Mutating a nanobody against an ArsR-type helix-turn-helix protein

The target was an HTH arsR-type domain-containing protein from Planctomycetota, possibly just one domain of it.

Target sequence: MAKAGRAAFREQAQGFGLLSDPTRLGILSLLAKGPKNVTALCQALGLKQPTVSHHLGLLRMGRLVVGTRQGKAVVYTTDRASLKALASALGKMMPK

Starting nanobody, numbered sequentially along the chain: QVQLQESGGGLVQAGGSLRLSCAASGHTSSIDLVGWFRQAPGKEREFVGAILWKERFTSYADSVKDRFTISRDNAKNTVYLEMNNLKPEDTAVYYCAAARRLKSDYTSPEYYDYWGQGTQVTVSS

Predicted complex (target, then binder):
């Protein structure tokens, strides 16, 4: 396998790895319904802030969520382009 | 109980390149995240980029995206900041910092537990 192809699979594997956690899927599902801050995510998931903040940090580092400062709080949204890229990559793995 | 030491700073012409190193020692197994920050005279410390210690995900400030690259040496407890196409506005003291736990606000310096002493980068026009 060429180095360029292997680098692309590594990037895809990192993205799918971010999706392989029920807390992170829960965060993404909630953010699909609209922008939320950490407090709102904690309340909706029934989880403590250190746990949600850590998973949200992973999603933000992996570019599946975007954080935007609004006053004192950061508001999070999904990165539609990145999620679409993973959906497209998975679709290409299906038989034609 | 983590010590960080930056090196590799110096004077460079605009358009040039420079590679900074951040050597970590002590209880490095407790590190989750290493970040790079910079501070120009009279300005506040600003986020440059970060790398997850184990997972190697990277994040960059928009001002340096596509010009700077952060990497980690598997054999060493060292993180690198490779800076390309340097501009005079990149002139600053560069700091590495380490956090024991990744948090959603990882671009804020207040969430980092350990700091290096800084290394000066000066970009002449």

All structures and outcomes below are computed predictions, plausible but never checked by experiment.

1. R101N+Y106M was predicted to bind far more weakly than the starting nanobody. In CDR3, Arg101 had rested against the target's His54, and Tyr106 against its Arg60 and Met61. With both replaced, the model could not place the nanobody reliably. Losing a long side chain and an aromatic ring probably removed too much support, though their shares could not be separated.

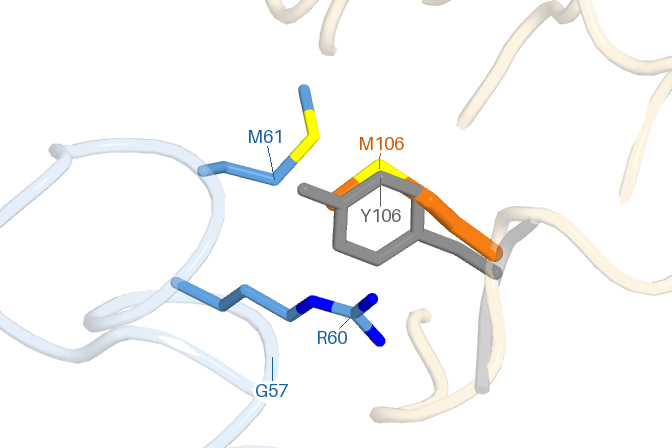
Y106M, laid onto the earlier pose by Gly57, Arg60 and Met61, with the old side chain gray, the new one orange and target residues blue. The close-ups each come from a single predicted structure, whose polar contacts are dashed; the description keeps to bonds found in a majority of the models.

2. T58K left predicted binding about the same and was not kept. Thr58 in CDR2 had made a backbone hydrogen bond to the target's loop residue Arg63, whereas lysine only grazed its Met61. That bond seemed dispensable.

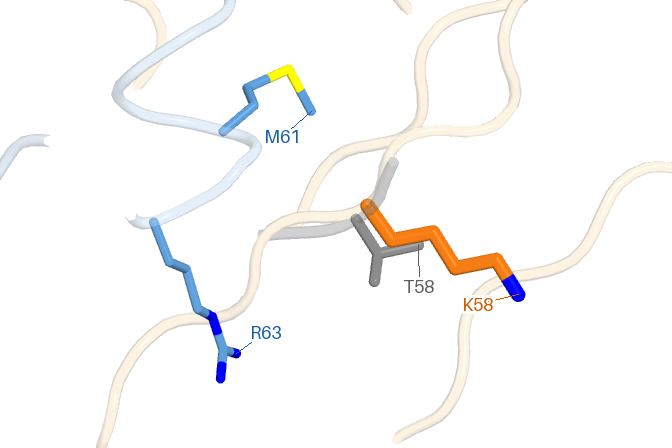
T58K near the target's Met61 and Arg63.

3. With S59A+L102F, predicted binding was much weaker. Ala59 in CDR2 retained serine's contact with the target's Met61. Phe102 in CDR3 still covered the target's Gly57, Leu58 and Met61, but lost leucine's backbone hydrogen bond to His54 on the same helix. Arg101 also left His54, suggesting that the bulkier ring unseated the loop.

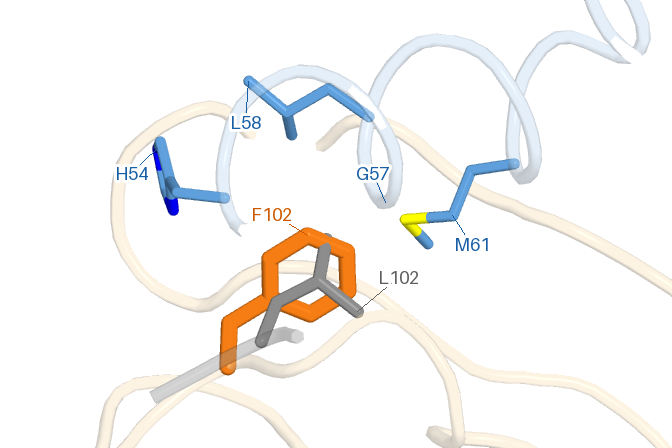
L102F among the target's His54, Gly57, Leu58 and Met61.

4. F57N+L102F was also predicted to bind more weakly. Phe57 in CDR2 had spanned the target's Gln14, Leu18, Met61 and Gly62, while the small, polar asparagine just brushed Met61. Both Arg101 and Phe102 again lost their hold on the target's His54, which cast more suspicion on L102F. A new salt bridge from the nanobody's Asp62 to the target's Arg63 did not make up the difference.

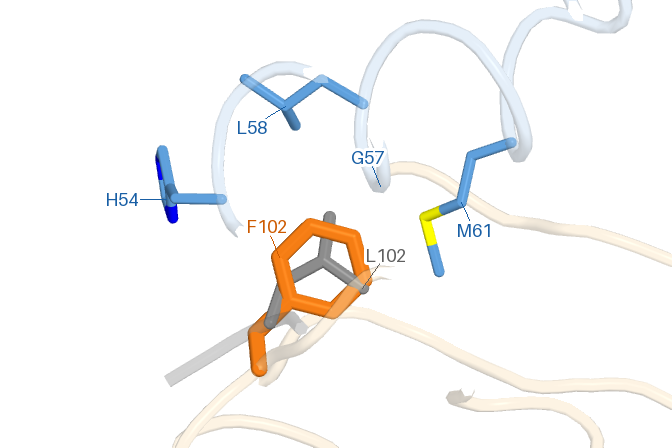
L102F in this double mutant, beside the target's His54, Gly57, Leu58 and Met61.

5. T58Y+T107E made no real difference to predicted binding, so the starting nanobody remained the current lead. Thr107 in CDR3 had hardly reached the target's Arg60, and glutamate formed a salt bridge with it. However, Tyr58 gave up the bond to the target's Arg63, and the nanobody's Arg56 approached the like-charged target Arg10. Gains and losses may have cancelled.

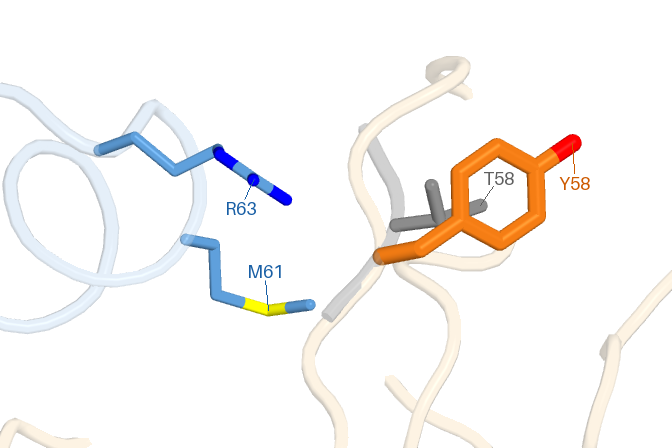
T58Y near the target's Met61 and Arg63.

6. F57L+K103Y was predicted to bind more tightly and became the current lead. Leu57 kept the hydrophobic contact with the target's Leu18, Met61 and Gly62, giving up only Gln14. In CDR3, Lys103 had skimmed the target's Ser53 and Gly57, whereas tyrosine lay against its Pro50 and Ser53. Aromatic rings sit well on proline, making this a plausible source of the gain, although neither mutation was tried alone.

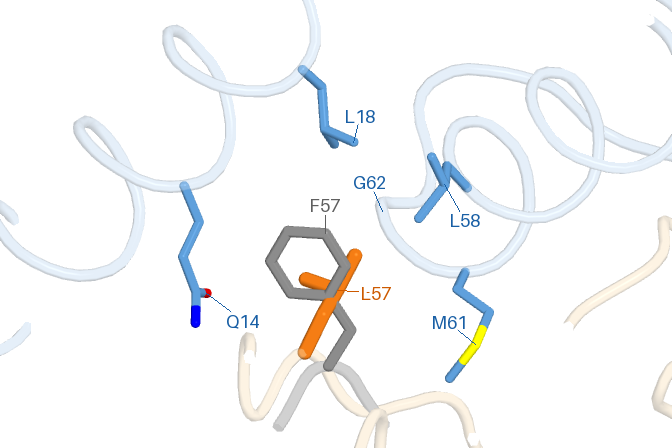
F57L with the target's Gln14, Leu18, Leu58, Met61 and Gly62.

7. L33R+D105S was expected to bind far more weakly than the current lead. Leu33 in CDR1 had touched the target's Met61, while Asp105 in CDR3 sat at the fringe of its Arg60 and Tyr76. No dependable pose emerged. A charge beside the methionine seemed the likelier problem, but removing an acid from near Arg60 could also have hurt.

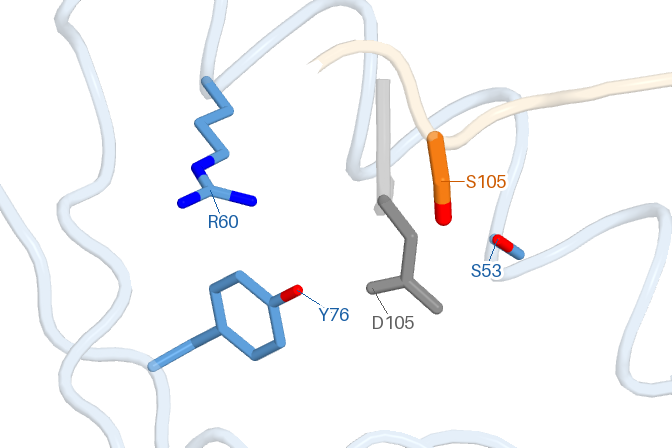
D105S, laid onto the earlier pose near the target's Ser53, Arg60 and Tyr76.

8. Predicted binding weakened with L33I+Y103F. Isoleucine, which branches closer to the backbone, scarcely reached the target's Met61. Phe103 left the target's Pro50 and kept only glancing contact with its Ser53 and Gly57. These conservative swaps each loosened a contact, apparently outweighing a new salt bridge from Asp105 to the target's Arg69.

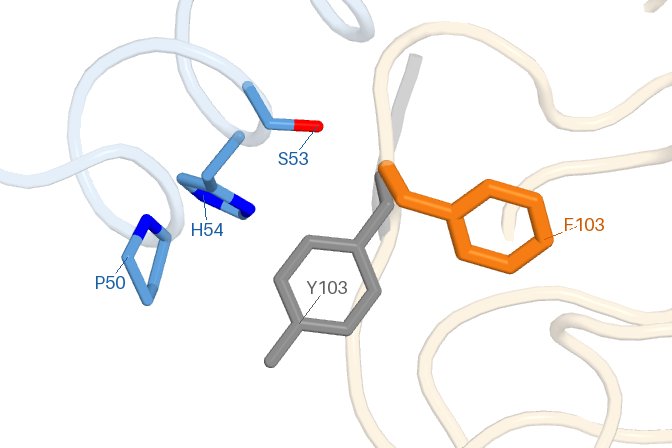
Y103F beside the target's Pro50, Ser53 and His54.

9. S104R alone was predicted to bind much more weakly. Ser104 had anchored CDR3, nestling against the target's Ser53 and Leu56, with backbone hydrogen bonds to its Ser53 and Arg60 and side-chain bonds to its Ser53 and strand residue Tyr76. Arginine lost all those bonds and ended up against the target's Arg60, near the like charge of its Arg69. The pose shifted and the His54 contacts vanished. The site was probably too cramped and too positive for arginine.

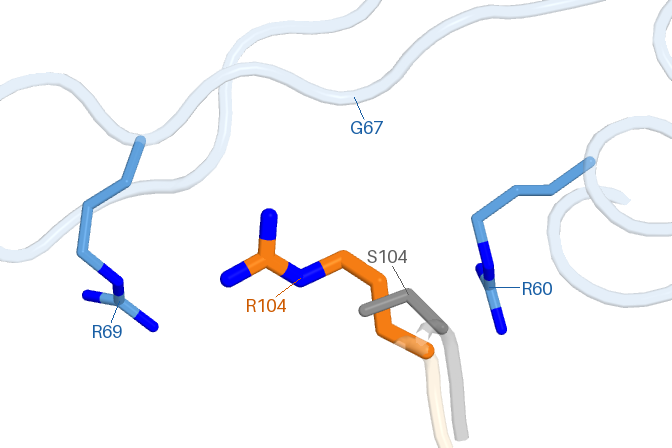
S104R near the target's Arg60, Gly67 and Arg69, with the old binder laid onto the new pose.

10. For S104A+Y106Q, the model again predicted far weaker binding. Ala104 retained only the backbone bond to the target's Arg60. Gln106 still met the target's Met61 but no longer lay along its Arg60, and Arg101 slipped off its His54. Either the missing serine hydroxyl or the missing tyrosine ring could have loosened CDR3.

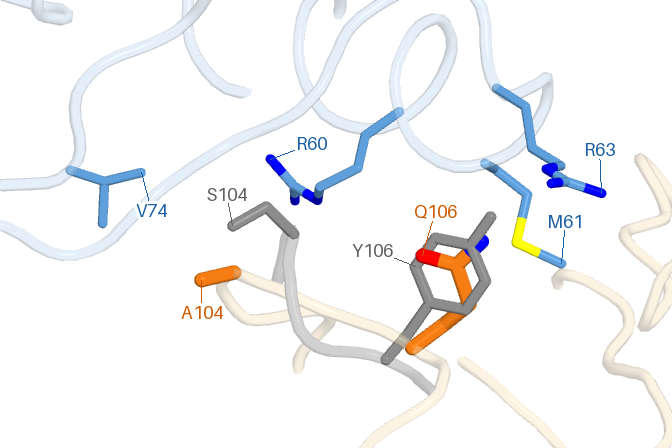
S104A+Y106Q with the target's Arg60, Met61, Arg63 and Val74, the old binder laid onto the new pose.

11. T107D was predicted to bind more tightly and took over as the current lead. Aspartate turned threonine's marginal contact with the target's Arg60 into a salt bridge, the likely source of the gain. Glutamate had formed that bridge in design 5 without net benefit, perhaps because of its greater flexibility or the accompanying T58Y.

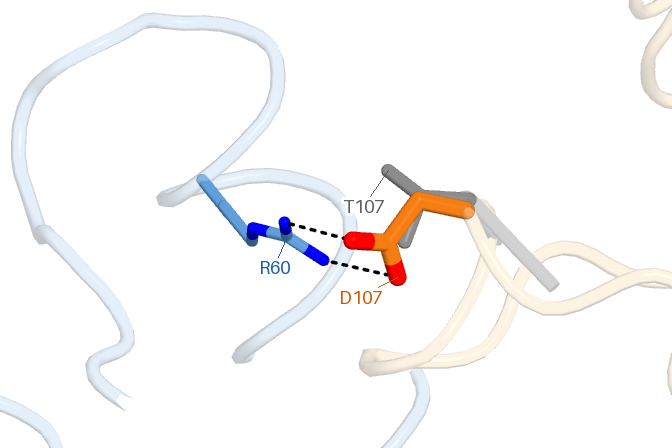
T107D beside the target's Arg60.

12. Y106W gave weaker predicted binding. Tryptophan kept tyrosine's contacts with the target's Arg60 and Met61, and added both packing and a hydrogen bond to the backbone of its Gly57. Meanwhile, the nanobody's Leu102 lost touch with Met61. The larger ring may have gained its contacts by displacing a more valuable neighbor.

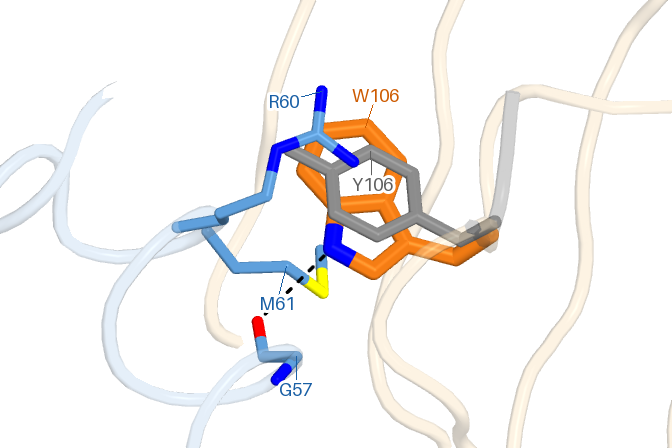
Y106W with the target's Gly57, Arg60 and Met61.

13. L102W+Y103T was predicted to bind far more weakly. Leu102 had fitted against the target helix from His54 to Met61, and Tyr103 against its Pro50 and Ser53. The mutant had no trustworthy pose. Given the phenylalanine designs, excess bulk at 102 was a reasonable suspect, though the tyrosine was lost too.

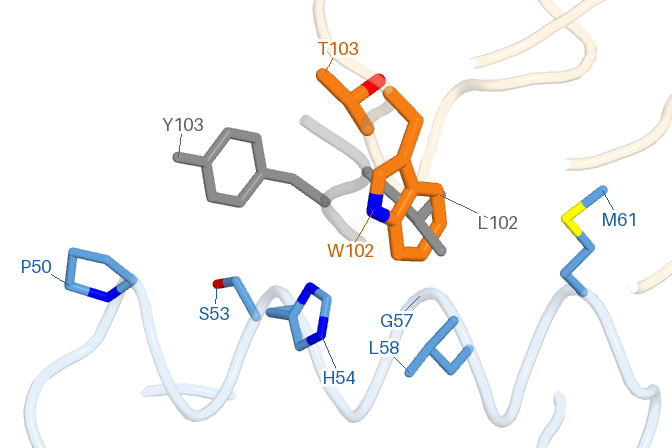
L102W+Y103T with the target's Pro50, Ser53, His54, Gly57, Leu58 and Met61.

14. With R101G+S104R, predicted binding fell sharply. Gly101 offered nothing to the target's His54, and Arg104 traded serine's hydrogen bonds for a faint contact with its Arg60. The pose moved, pulling Leu102 from the target's His54 and Met61. Since S104R had been so damaging alone, this said little about Arg101.

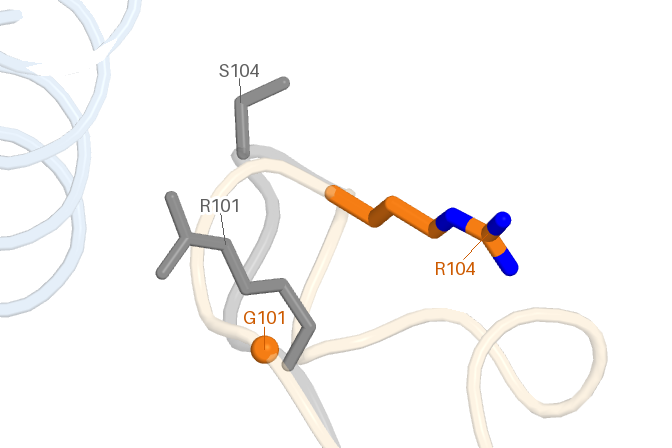
R101G+S104R, with the old binder laid onto the new pose and no target residue close enough to draw.

15. L57T was predicted to bind about as tightly as the current lead and was not adopted. In that lead, Leu57 lay against the target's Gln14 and Gly62. Threonine met its Met61 instead, while the nanobody's Leu33 lost that contact. Position 57 apparently did not need a large side chain.

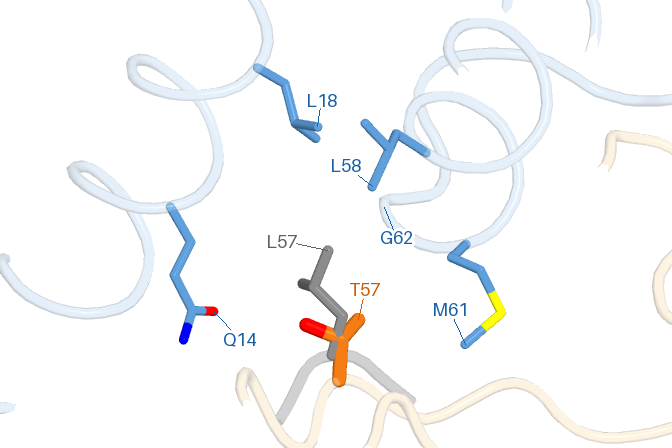
L57T with the target's Gln14, Leu18, Leu58, Met61 and Gly62.

16. E55G+S104A was predicted to bind more tightly, making it the current lead. Glu55 in CDR2 had only grazed the target's Gln14, and glycine made no lasting contact. Ala104 lost the hydroxyl's bonds but kept the backbone bonds to the target's Ser53 and Arg60 and the snug fit against its Ser53 and Leu56. Tyr106 gained contact with the target's Gly57, and Arg56 settled against its Arg10 despite their like charges. The contacts did not clearly explain the gain or assign it to either mutation. Still, the hydroxyl was evidently dispensable here, which pointed toward Y106Q as the trouble in design 10.

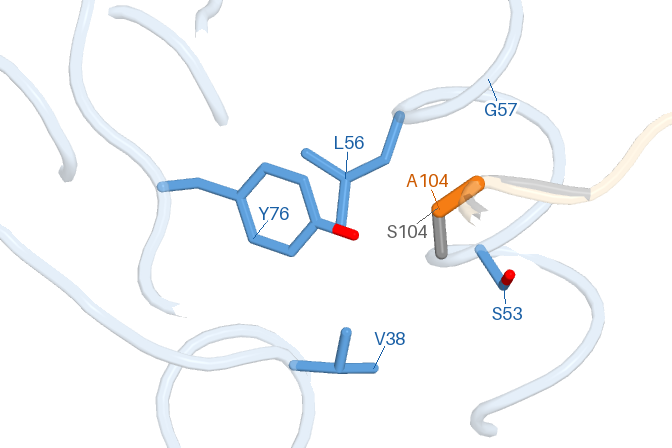
S104A among the target's Val38, Ser53, Leu56, Gly57 and Tyr76.

17. Y103T+D105H left predicted binding essentially unchanged and was not kept. Thr103 lost the target's Pro50 and only skimmed its Ser53, His54 and Gly57. His105 exchanged light contacts with the target's Arg60 and Tyr76 for equally light ones with its Ser53 and Val74. Tyr103 was thus replaceable in this setting, which strengthened the case against L102W in design 13.

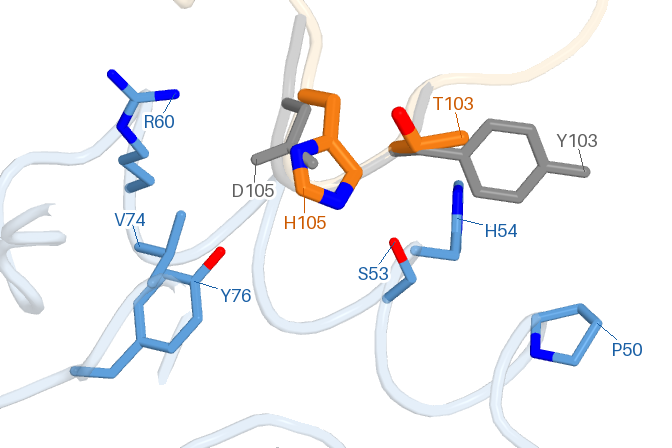
Y103T+D105H with the target's Pro50, Ser53, His54, Arg60, Val74 and Tyr76.

The best overall was design 16, carrying E55G+F57L+K103Y+S104A+T107D. It had a confidently modelled interface and was predicted to bind far more tightly than the starting nanobody.

Final sequence: QVQLQESGGGLVQAGGSLRLSCAASGHTSSIDLVGWFRQAPGKEREFVGAILWKGRLTSYADSVKDRFTISRDNAKNTVYLEMNNLKPEDTAVYYCAAARRLYADYDSPEYYDYWGQGTQVTVSS

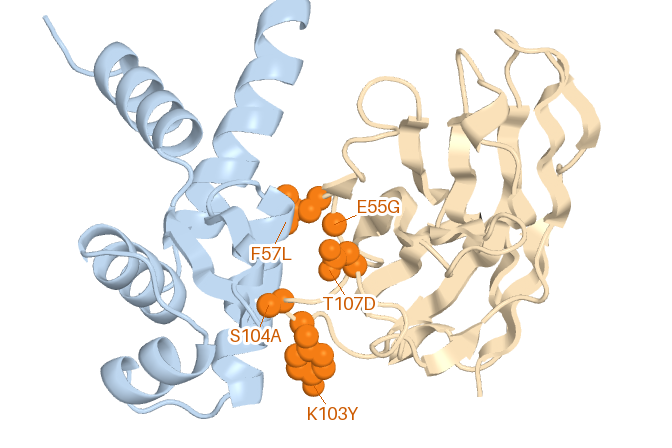
The final complex, with the target pale blue, the nanobody pale orange and side chains that differ from the start as orange spheres.

The predictions favor a binder that grips the target helix running from Pro50 to Met61. The target's Met61 is the hydrophobic center, surrounded by the nanobody's Leu33, Leu52, Leu57, Ser59, Leu102 and Tyr106. In CDR3, they favor leucine at 102 and a small residue, alanine or serine, at 104, preserving backbone bonds to the target's His54, Ser53 and Arg60. They also favor tyrosine at 106 and aspartate at 107, paired with the target's Arg60. Arg101 against the target's His54 is worth keeping, though it was never changed alone. Tyrosine at 103 suits the target's Pro50 but appears optional, and positions 57 and 58 have some latitude.

The clearest things to avoid are arginine at 104 and tryptophan at 106. Evidence from paired mutations also argues against aromatic bulk at 102, losing the ring at 106 and replacing Leu33. New contacts did not improve predicted binding when they came at the expense of CDR3's seat on the helix.